# Substitutions in a minibinder against a SnoaL-like protein

The target is a SnoaL-like domain-containing protein from Actinomycetes.

Target sequence: MTARRIPLEDRLNIQDLYARQSHAIDGGDAAGWARTYTVDGSFISPTFNLTAVGHEELEKFAQTSNDSALARGEQLRHWLNSLVLRPRDADTIDANAYLLILATSVDGTRIDRSLRIEDVITCVGGEWLFISRTVFRDAS

Starting binder sequence: SLLENLERRAKKAGRPVDPEAVEIFYKFLKDYYENSPNGKDKKLTEEEIKELAIDFAIGGFGDI

Computed backbone of the complex, before any changes:
């Protein structure tokens, strides 16, 4: 078996993609969050039977999340870790990670959600973008 | 009612009761399932949409 090697520069740029995405959603930049996806990219939640496709739907999802957090007086932090990258096709990479979302208000910090993420990412014009993200909420 | 069900389920789950959040999620989900191409294909009922709004308010919006 011969596995395709992911260049170190690509690994670093992919880490930057994940960091920029977390900063966008945590900072209330719904458009910036949506544009980390390809133009036909999708966000998939099997738990809620939801699929958002394309920048318009993705931005609406992110904006709604931001509105909800503001209504609660909370600052969210999307802490992504344990990122594993596996080549999928010539131009695509499977990326798996854990996501811990913390919510902080005047009353303190709590764990809002614990998630497992399965992403498909690609490089377009030198920029890494999500083709799809599927999220799995840890039970109960 | 939507808010009564939210209160019951949030307390059972040990989660905050957040009426403003559930209204935000309900409006978004209603638009998605009634008007978007992907949402319309799912053919969710009004009651199913309300239950999803509660799920989002308790467990976080769409796991985003």
């Amino acid at each position: 078996m011969t596995a395709r090697r992911i260049p170190l520069e690509d690994r670093l740029n992919i880490q930057d993609l994940y960091a920029r995405q977390s900063h966008a959603i945590d900072g209330g930049d719904a458009a910036g969050w949506a544009r980390t996806y390809t133009v036909d990219g999708s966000f998939i939640s099997p738990t809620f039977n939801l699929t958002a496709v394309g920048h318009e739907e993705l931005e609406k999802f992110a904006q709604t999340s931001n509105d909800s957090a503001l209504a609660r007086g909370e600052q969210l932090r999307h802490w992504l870790n344990s990122l594993v990258l596996r080549p999928r096709d010539a131009d695509t990479i499977d990326a798996n990670a854990y996501l811990l979302i913390l919510a902080t208000s005047v009353d303190g910090t709590r764990i809002d959600r614990s998630l497992r993420i399965e992403d498909v990412i690609t490089c377009v014009g030198g920029e890494w973008l999500f083709i799809s993200r599927t999220v799995f909420r840890d039970a109960s | 009612s939507l808010l009564e069900n939210l209160e019951r389920r949030a307390k059972k789950a040990g989660r905050p009761v957040d009426p403003e959040a559930v209204e935000i999620f309900y409006k978004f989900l209603k638009d998605y399932y009634e008007n978007s191409p992907n949402g319309k294909d799912k053919k969710l009922t009004e009651e199913e949409i309300k239950e999803l709004a509660i799920d989002f308010a308790i467990g976080g919006f769409g796991d985003i």

All structures and binding effects described here are computed, and only experiments could confirm them.

1. Does predicted binding get worse or better on changing the binder's aspartate 55 to leucine? Worse, most likely, so the starting design remains the baseline. Asp55, in helix 4, only grazes the target's Phe48. The leucine variant cannot be placed reliably on the target, so contacts cannot explain the loss.

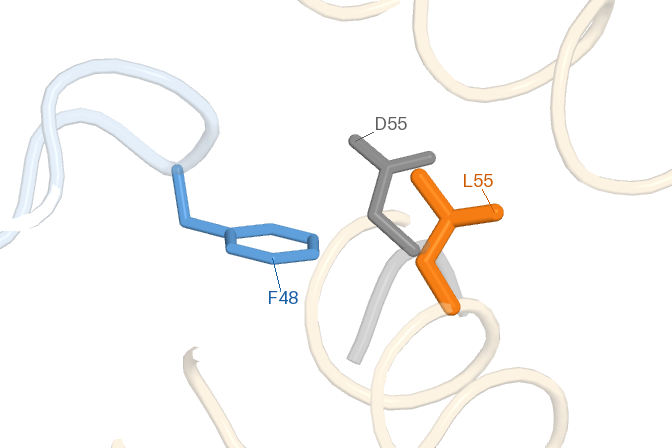
Aspartate 55 to leucine beside target Phe48, with the old side chain in gray, the new one in orange and target residues in blue. Throughout, dashed lines are the polar contacts of just the one model drawn; the text counts only contacts that most of the models share.

2. Would changing proline 37 to arginine make the binder hold the target any differently? No, essentially no differently, by prediction, and the baseline stays. Pro37, in helix 3, just reaches the target's Glu57. Arginine offers a complementary charge but finds no lasting partner.

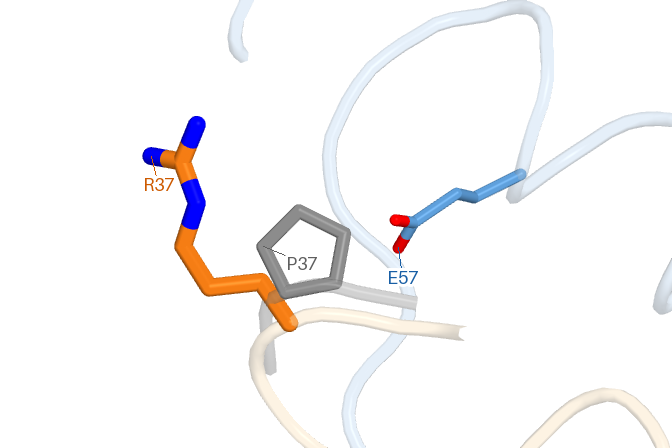
Proline 37 to arginine, with target Glu57.

3. Is it better, worse or a tie when the binder changes glutamate 20 to glutamine, alanine 21 to phenylalanine and leucine 52 to asparagine? A predicted tie, and none is kept. In helix 2, Gln20 lets go of target Ala71, while Phe21 settles against target Ala71 and Arg72. In helix 4, Asn52 stays against target Phe48 and adds a hydrogen bond to its backbone. Gains and losses may cancel.

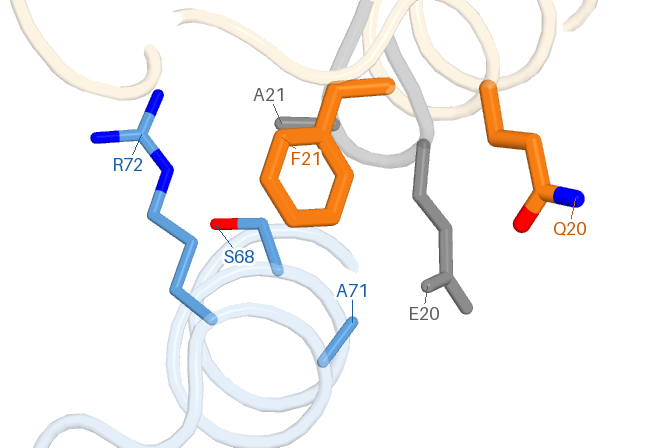
Alanine 21 to phenylalanine and glutamate 20 to glutamine, with target Ser68, Ala71 and Arg72.

4. Assuming the glycine 62 to proline variant were built, would it beat the baseline? Most likely, yes, by a large predicted margin, and it becomes the baseline. Gly62, in the binder's terminal loop, only skims the target, whereas proline rests against target Phe48 and Leu50. Binder Ile64 also reaches target Ile25, although binder Asp63 loses its hydrogen bond to target Ser45. The ring probably supplies nonpolar surface while restraining a flexible loop.

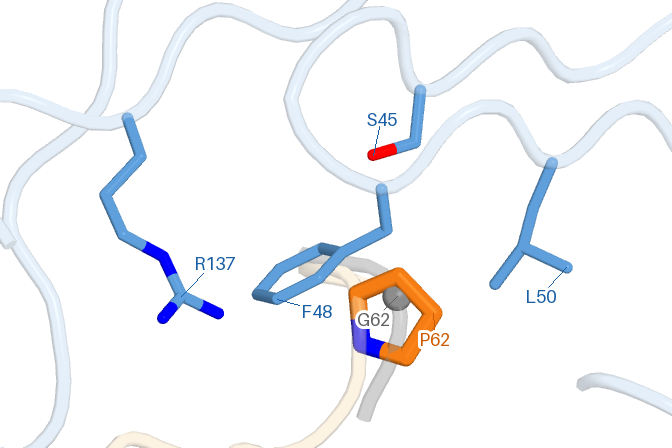
Glycine 62 to proline, with target Ser45, Phe48, Leu50 and Arg137.

5. Can you tell whether binding gets worse or better with the phenylalanine 28 to alanine variant? Much worse, the prediction says, so Phe28 stays. From helix 2, its ring lies across the target's Lys60, Phe61 and Thr64, and alanine reaches only Thr64. A methyl group is probably too small to cover this face of the target helix.

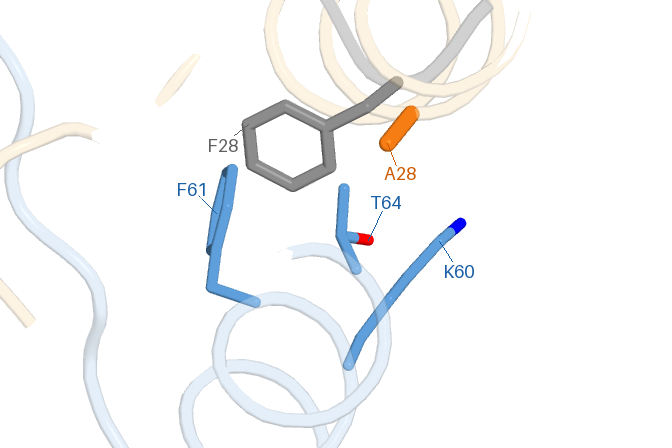
Phenylalanine 28 to alanine, with target Lys60, Phe61 and Thr64.

6. Would the lysine 42 to serine variant bind any differently from the baseline? No real difference is predicted, and it is set aside. Lys42, in the binder's helix 3, lies against target Asn49 and hydrogen bonds to it, while serine hardly reaches it. Either that bond is worth little, or a new salt bridge between binder Arg15 and target Glu74 may compensate.

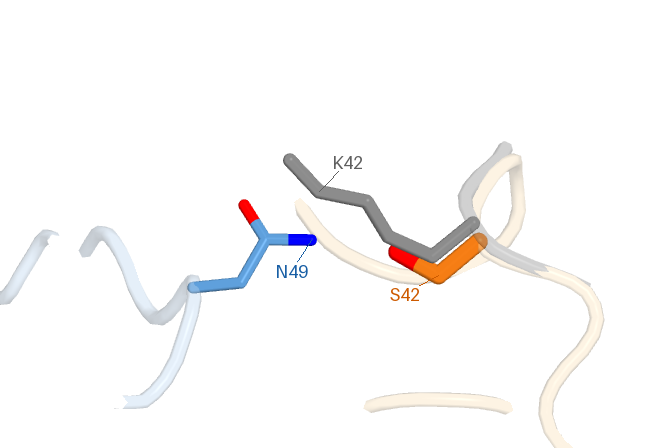
Lysine 42 to serine, with target Asn49.

7. Which tag fits the aspartate 63 to glycine variant: better, worse or tie? Better, as computed, making it the new baseline. In the binder's terminal loop, Asp63 forms salt bridges with target Arg113 and Arg137 and leans on target Leu115 and Val135. Glycine makes only faint contacts, but its neighbor Ile64 gains backbone hydrogen bonds to target Ser65 and Arg113 while losing one to His78. Removing the side chain may let the chain's end seat well enough to outweigh the lost salt bridges.

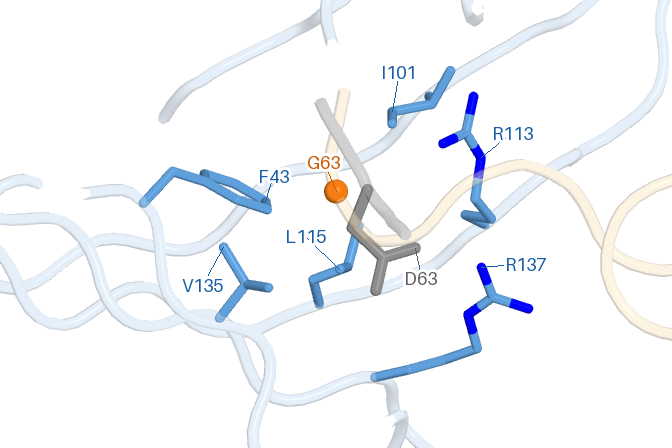
Aspartate 63 to glycine, with target residues including Arg113, Leu115, Val135 and Arg137.

8. If built, would a variant changing arginine 15 to lysine, isoleucine 24 to histidine and phenylalanine 28 to leucine beat the baseline? Probably not; it is predicted to fall far short and is dropped. In a binder loop, Lys15 loses arginine's proximity to the like-charged target Arg110. His24 keeps target Asp67 but loses Ser68, and Leu28 touches target Lys60, Phe61 and Thr64. Binder Tyr32 and Tyr33 both leave target Leu50. Helix 2 may fit less well, but no single substitution can be blamed.

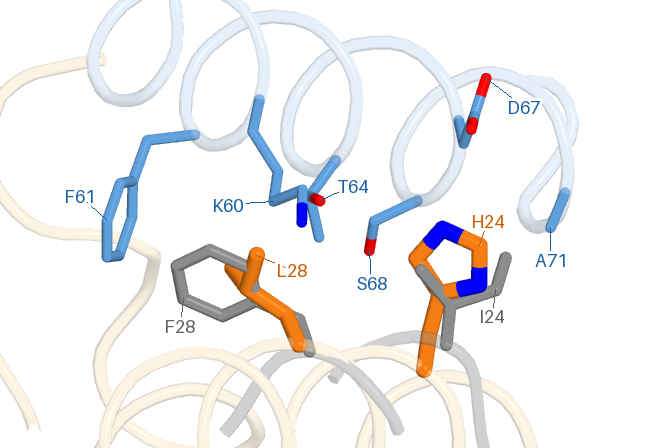
Phenylalanine 28 to leucine and isoleucine 24 to histidine, with target residues including Phe61, Thr64, Asp67 and Ser68.

9. Does binding get worse or better when the binder changes phenylalanine 25 to histidine, leucine 52 to methionine and alanine 57 to aspartate? Worse is the prediction, so the baseline holds. His25, in helix 2, gains a hydrogen bond to target Ser68 but loses contact with Thr64. In helix 4, Met52 still meets target Phe48, and Asp57 trades a backbone hydrogen bond to target Arg72 for a salt bridge. Binder Ile64 loses its bond to target Arg113. The new polar contacts apparently fail to repay the losses.

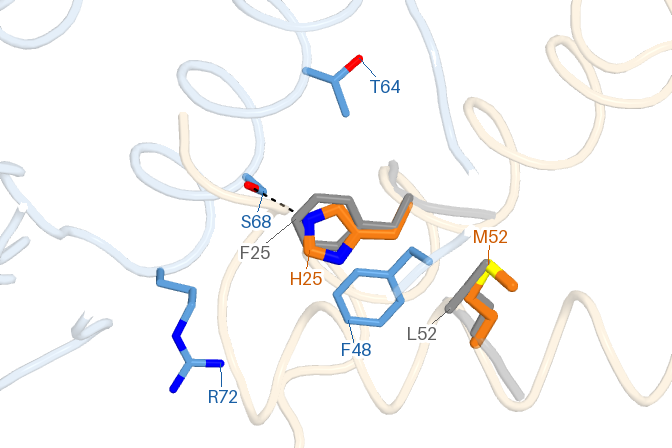
Phenylalanine 25 to histidine and leucine 52 to methionine, with target Phe48, Thr64, Ser68 and Arg72.

10. Would changing leucine 52 to tryptophan, proline 62 to lysine and glycine 63 to leucine make the binder hold on any differently? Yes, far more weakly, by prediction, and all are discarded. Trp52 touches target Phe48 and Asn49, but Leu63 finds no stable partner. Lys62 gives up proline's contacts with target Phe48 and Leu50 and brings a positive charge near target Arg137. Repulsion and a disturbed loop are plausible causes, though the substitutions are not separated.

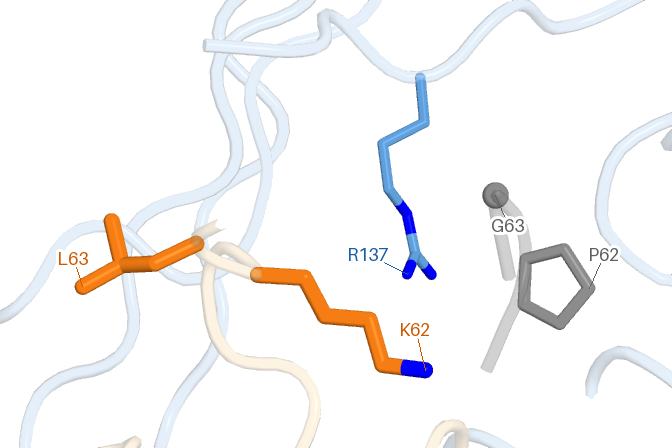
Proline 62 to lysine and glycine 63 to leucine, with target Arg137 and the old binder overlaid on the new pose.

11. Better, worse or tie: which describes changing the binder's asparagine 38 to leucine, leucine 52 to tyrosine and phenylalanine 56 to glutamate? Worse, by a large computed margin, so none carries forward. Leu38, in helix 3, meets target Thr51, and Tyr52 stays on target Phe48. In helix 4, Glu56 also keeps Phe48 but loses phenylalanine's contact with target Leu50 and its backbone hydrogen bond to target Arg72. A charge may suit this nonpolar patch poorly, though the other substitutions could contribute.

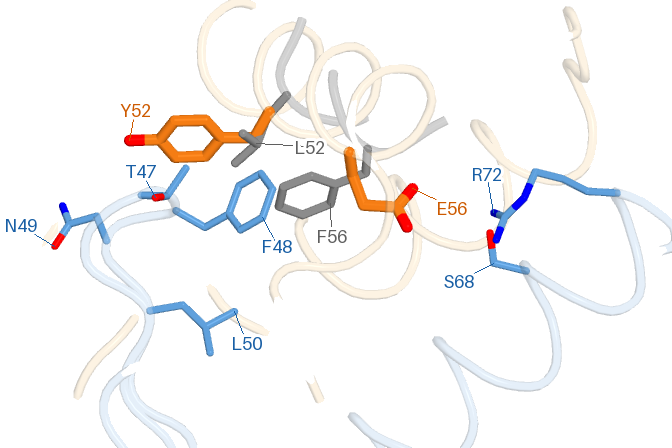
Phenylalanine 56 to glutamate and leucine 52 to tyrosine, with target residues including Phe48, Leu50 and Arg72.

12. Assuming the lysine 42 to glutamine variant were made, would it outdo the baseline? Probably not; they are predicted to be even, and lysine stays. Glutamine preserves the contact and hydrogen bond with target Asn49 and adds a bond to its backbone. As with serine, the details of bonding here seem to matter little.

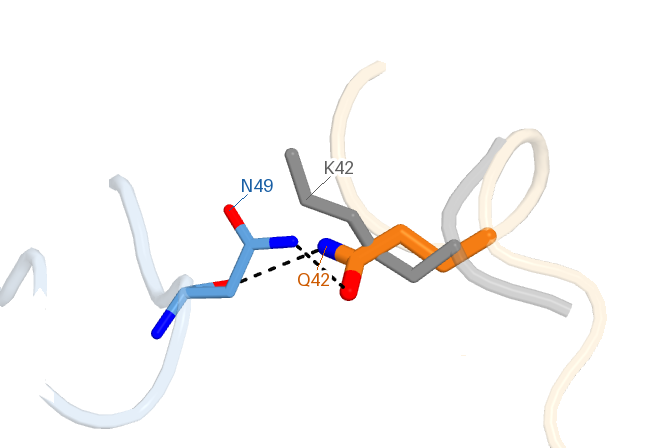
Lysine 42 to glutamine, with target Asn49.

13. Can you say whether predicted binding gets worse or better with the phenylalanine 25 to tyrosine variant? Better, most likely, and it becomes the baseline. The ring still lies against target Thr64 and Ser68, and the residue now hydrogen bonds to Ser68. Histidine also makes such a bond but loses Thr64, so tyrosine's advantage may lie in offering both.

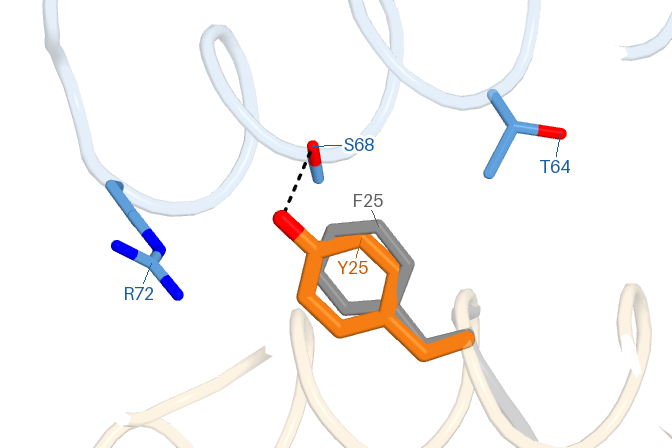
Phenylalanine 25 to tyrosine, with target Thr64, Ser68 and Arg72.

14. Would a variant changing aspartate 18 to tryptophan, phenylalanine 28 to tyrosine and glycine 59 to asparagine bind any differently? Yes, more strongly, as modelled, and all three enter the baseline. Trp18, in a binder loop, rests on target Arg72 without aspartate's salt bridge. Tyr28 adds target Lys60 to its contacts with target Phe61 and Thr64, and Asn59, in helix 4, retains glycine's backbone hydrogen bond to target Arg137. Broader aromatic surfaces may help, but this variant alone cannot assign credit.

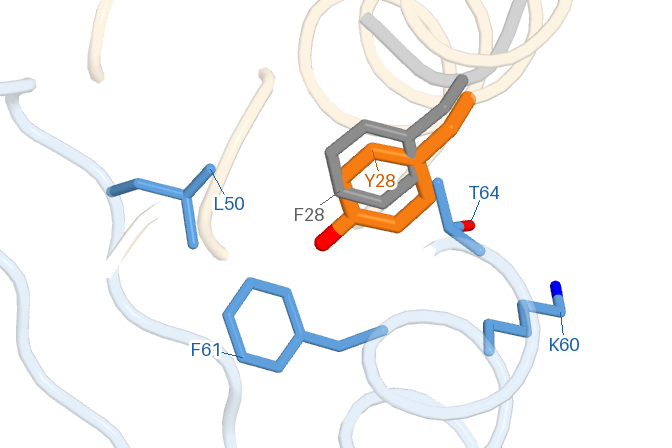
Phenylalanine 28 to tyrosine, with target Leu50, Lys60, Phe61 and Thr64.

15. Is returning the binder's tyrosine 28 to phenylalanine better, worse or a tie? Worse, by prediction, so Tyr28 stays, its contribution now isolated in this setting. Both rings touch target Lys60, Phe61 and Thr64, so their own contacts do not explain the difference. Binder Asn59 and Phe61 lose backbone hydrogen bonds to target Arg137, suggesting that the hydroxyl influences how the whole binder sits.

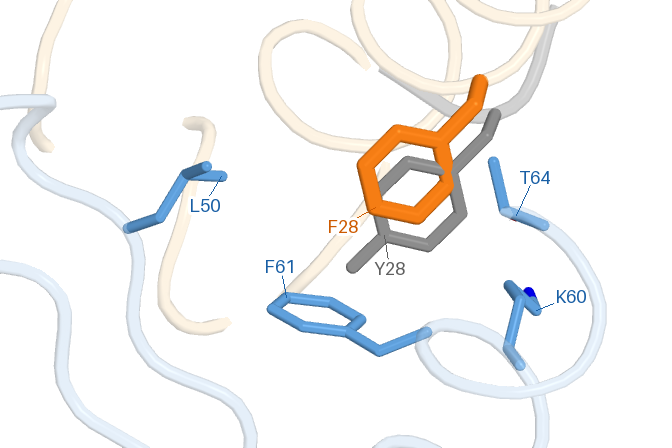
Tyrosine 28 to phenylalanine, with target Leu50, Lys60, Phe61 and Thr64.

16. If the proline 37 to glutamate variant were built, would it beat the baseline? Probably not; a tie is expected, and proline remains. Both residues merely brush target Glu57. With neither arginine nor glutamate making a difference, this position appears peripheral.

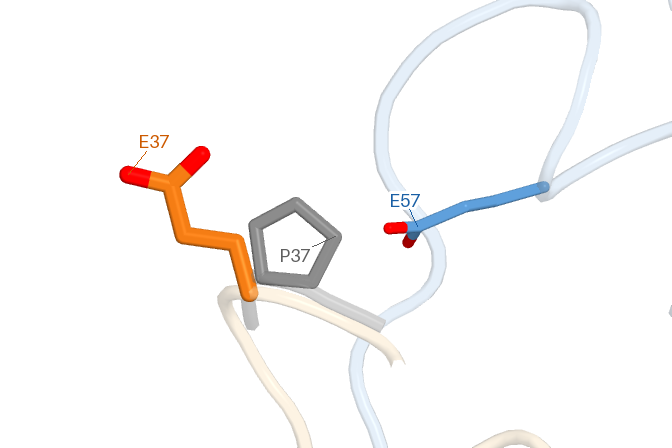
Proline 37 to glutamate, with target Glu57.

17. Does modelled binding get worse or better with the tryptophan 18 to isoleucine variant? Worse, most likely, so tryptophan is kept. Either side chain touches target Arg72, but with isoleucine, binder Ala21 loses its contact with that arginine. A broad, flat ring may suit arginine's planar charged group better than a branched aliphatic chain does.

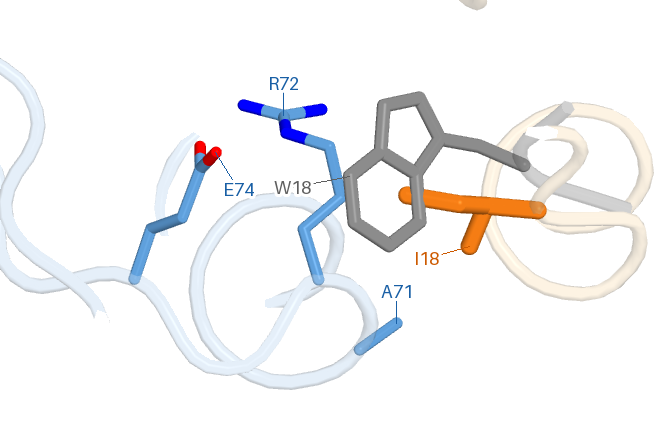
Tryptophan 18 to isoleucine, with target Ala71, Arg72 and Glu74.

18. Would the tyrosine 32 to phenylalanine variant bind any differently? No, essentially no differently in the prediction, and the baseline is unchanged. Tyr32, in helix 2, lies against target Leu50 and Thr51 and hydrogen bonds to the Thr51 backbone. Phenylalanine instead meets target Glu57, as do binder Ser36 and Asn38. The new contacts may make up for the old.

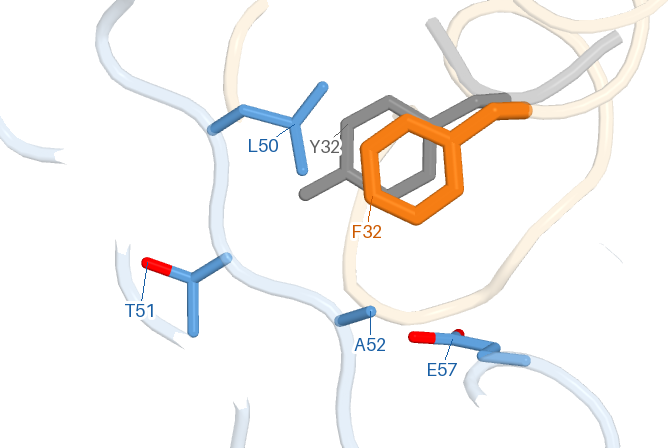
Tyrosine 32 to phenylalanine, with target Leu50, Thr51, Ala52 and Glu57.

19. How would you tag the glycine 60 to glutamate variant: better, worse or tie? Far worse, as computed, so glycine stays. In the terminal loop, Gly60 hydrogen bonds through its backbone to target Arg137, whereas glutamate loses that bond and lies against target Arg113. Binder Tyr33 and Ile64 lose hydrogen bonds too. Despite the nearby positive charges, the loop may need glycine's small size or unusual backbone angles.

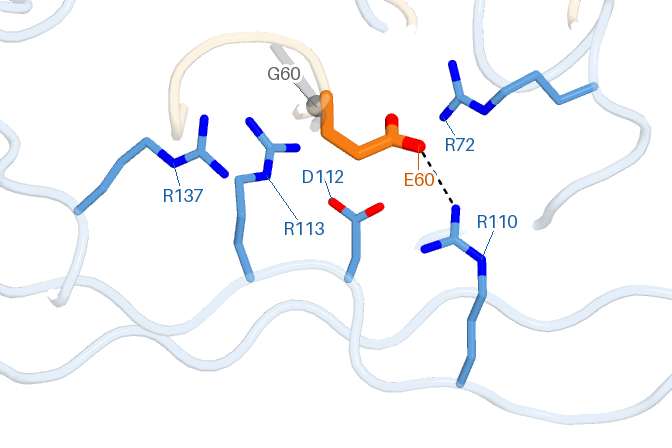
Glycine 60 to glutamate, with target residues including Asp112, Arg113 and Arg137.

The best design overall is predicted to bind far better than the start, with a confidently modelled interface. It carries aspartate 18 to tryptophan, phenylalanine 25 to tyrosine, phenylalanine 28 to tyrosine, glycine 59 to asparagine, glycine 62 to proline and aspartate 63 to glycine.

Final binder sequence: SLLENLERRAKKAGRPVWPEAVEIYYKYLKDYYENSPNGKDKKLTEEEIKELAIDFAINGFPGI

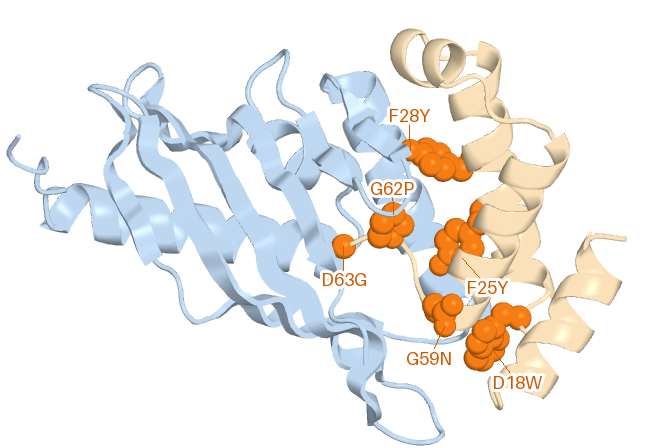
The final complex, with the target in pale blue, the binder in pale orange and side chains that differ from the start as orange spheres.

What does this target want from a binder? The predictions favor a closely fitted terminal loop, with proline at 62 against target Phe48 and glycines at 60 and 63. In that loop, binder Phe61 and Ile64, neither of them varied, supply nonpolar contacts, while the backbone hydrogen bonds to target Ser65, Arg113 and Arg137.

They also favor aromatic side chains along the target helix running through Lys60 and Arg72: tyrosines at binder positions 25 and 28, and tryptophan over isoleucine at 18. Binder Phe56 beside target Phe48 looks worth keeping, although it is only changed in combination. Binder positions 32, 37 and 42 tolerate the substitutions tried.

The predictions argue against shrinking binder residue 28, placing leucine at 55, or putting bulky or charged side chains at 60, 62 and 63. An extra salt bridge or hydrogen bond does not by itself promise stronger predicted binding, and the fit of the loop and rings appears to count for more.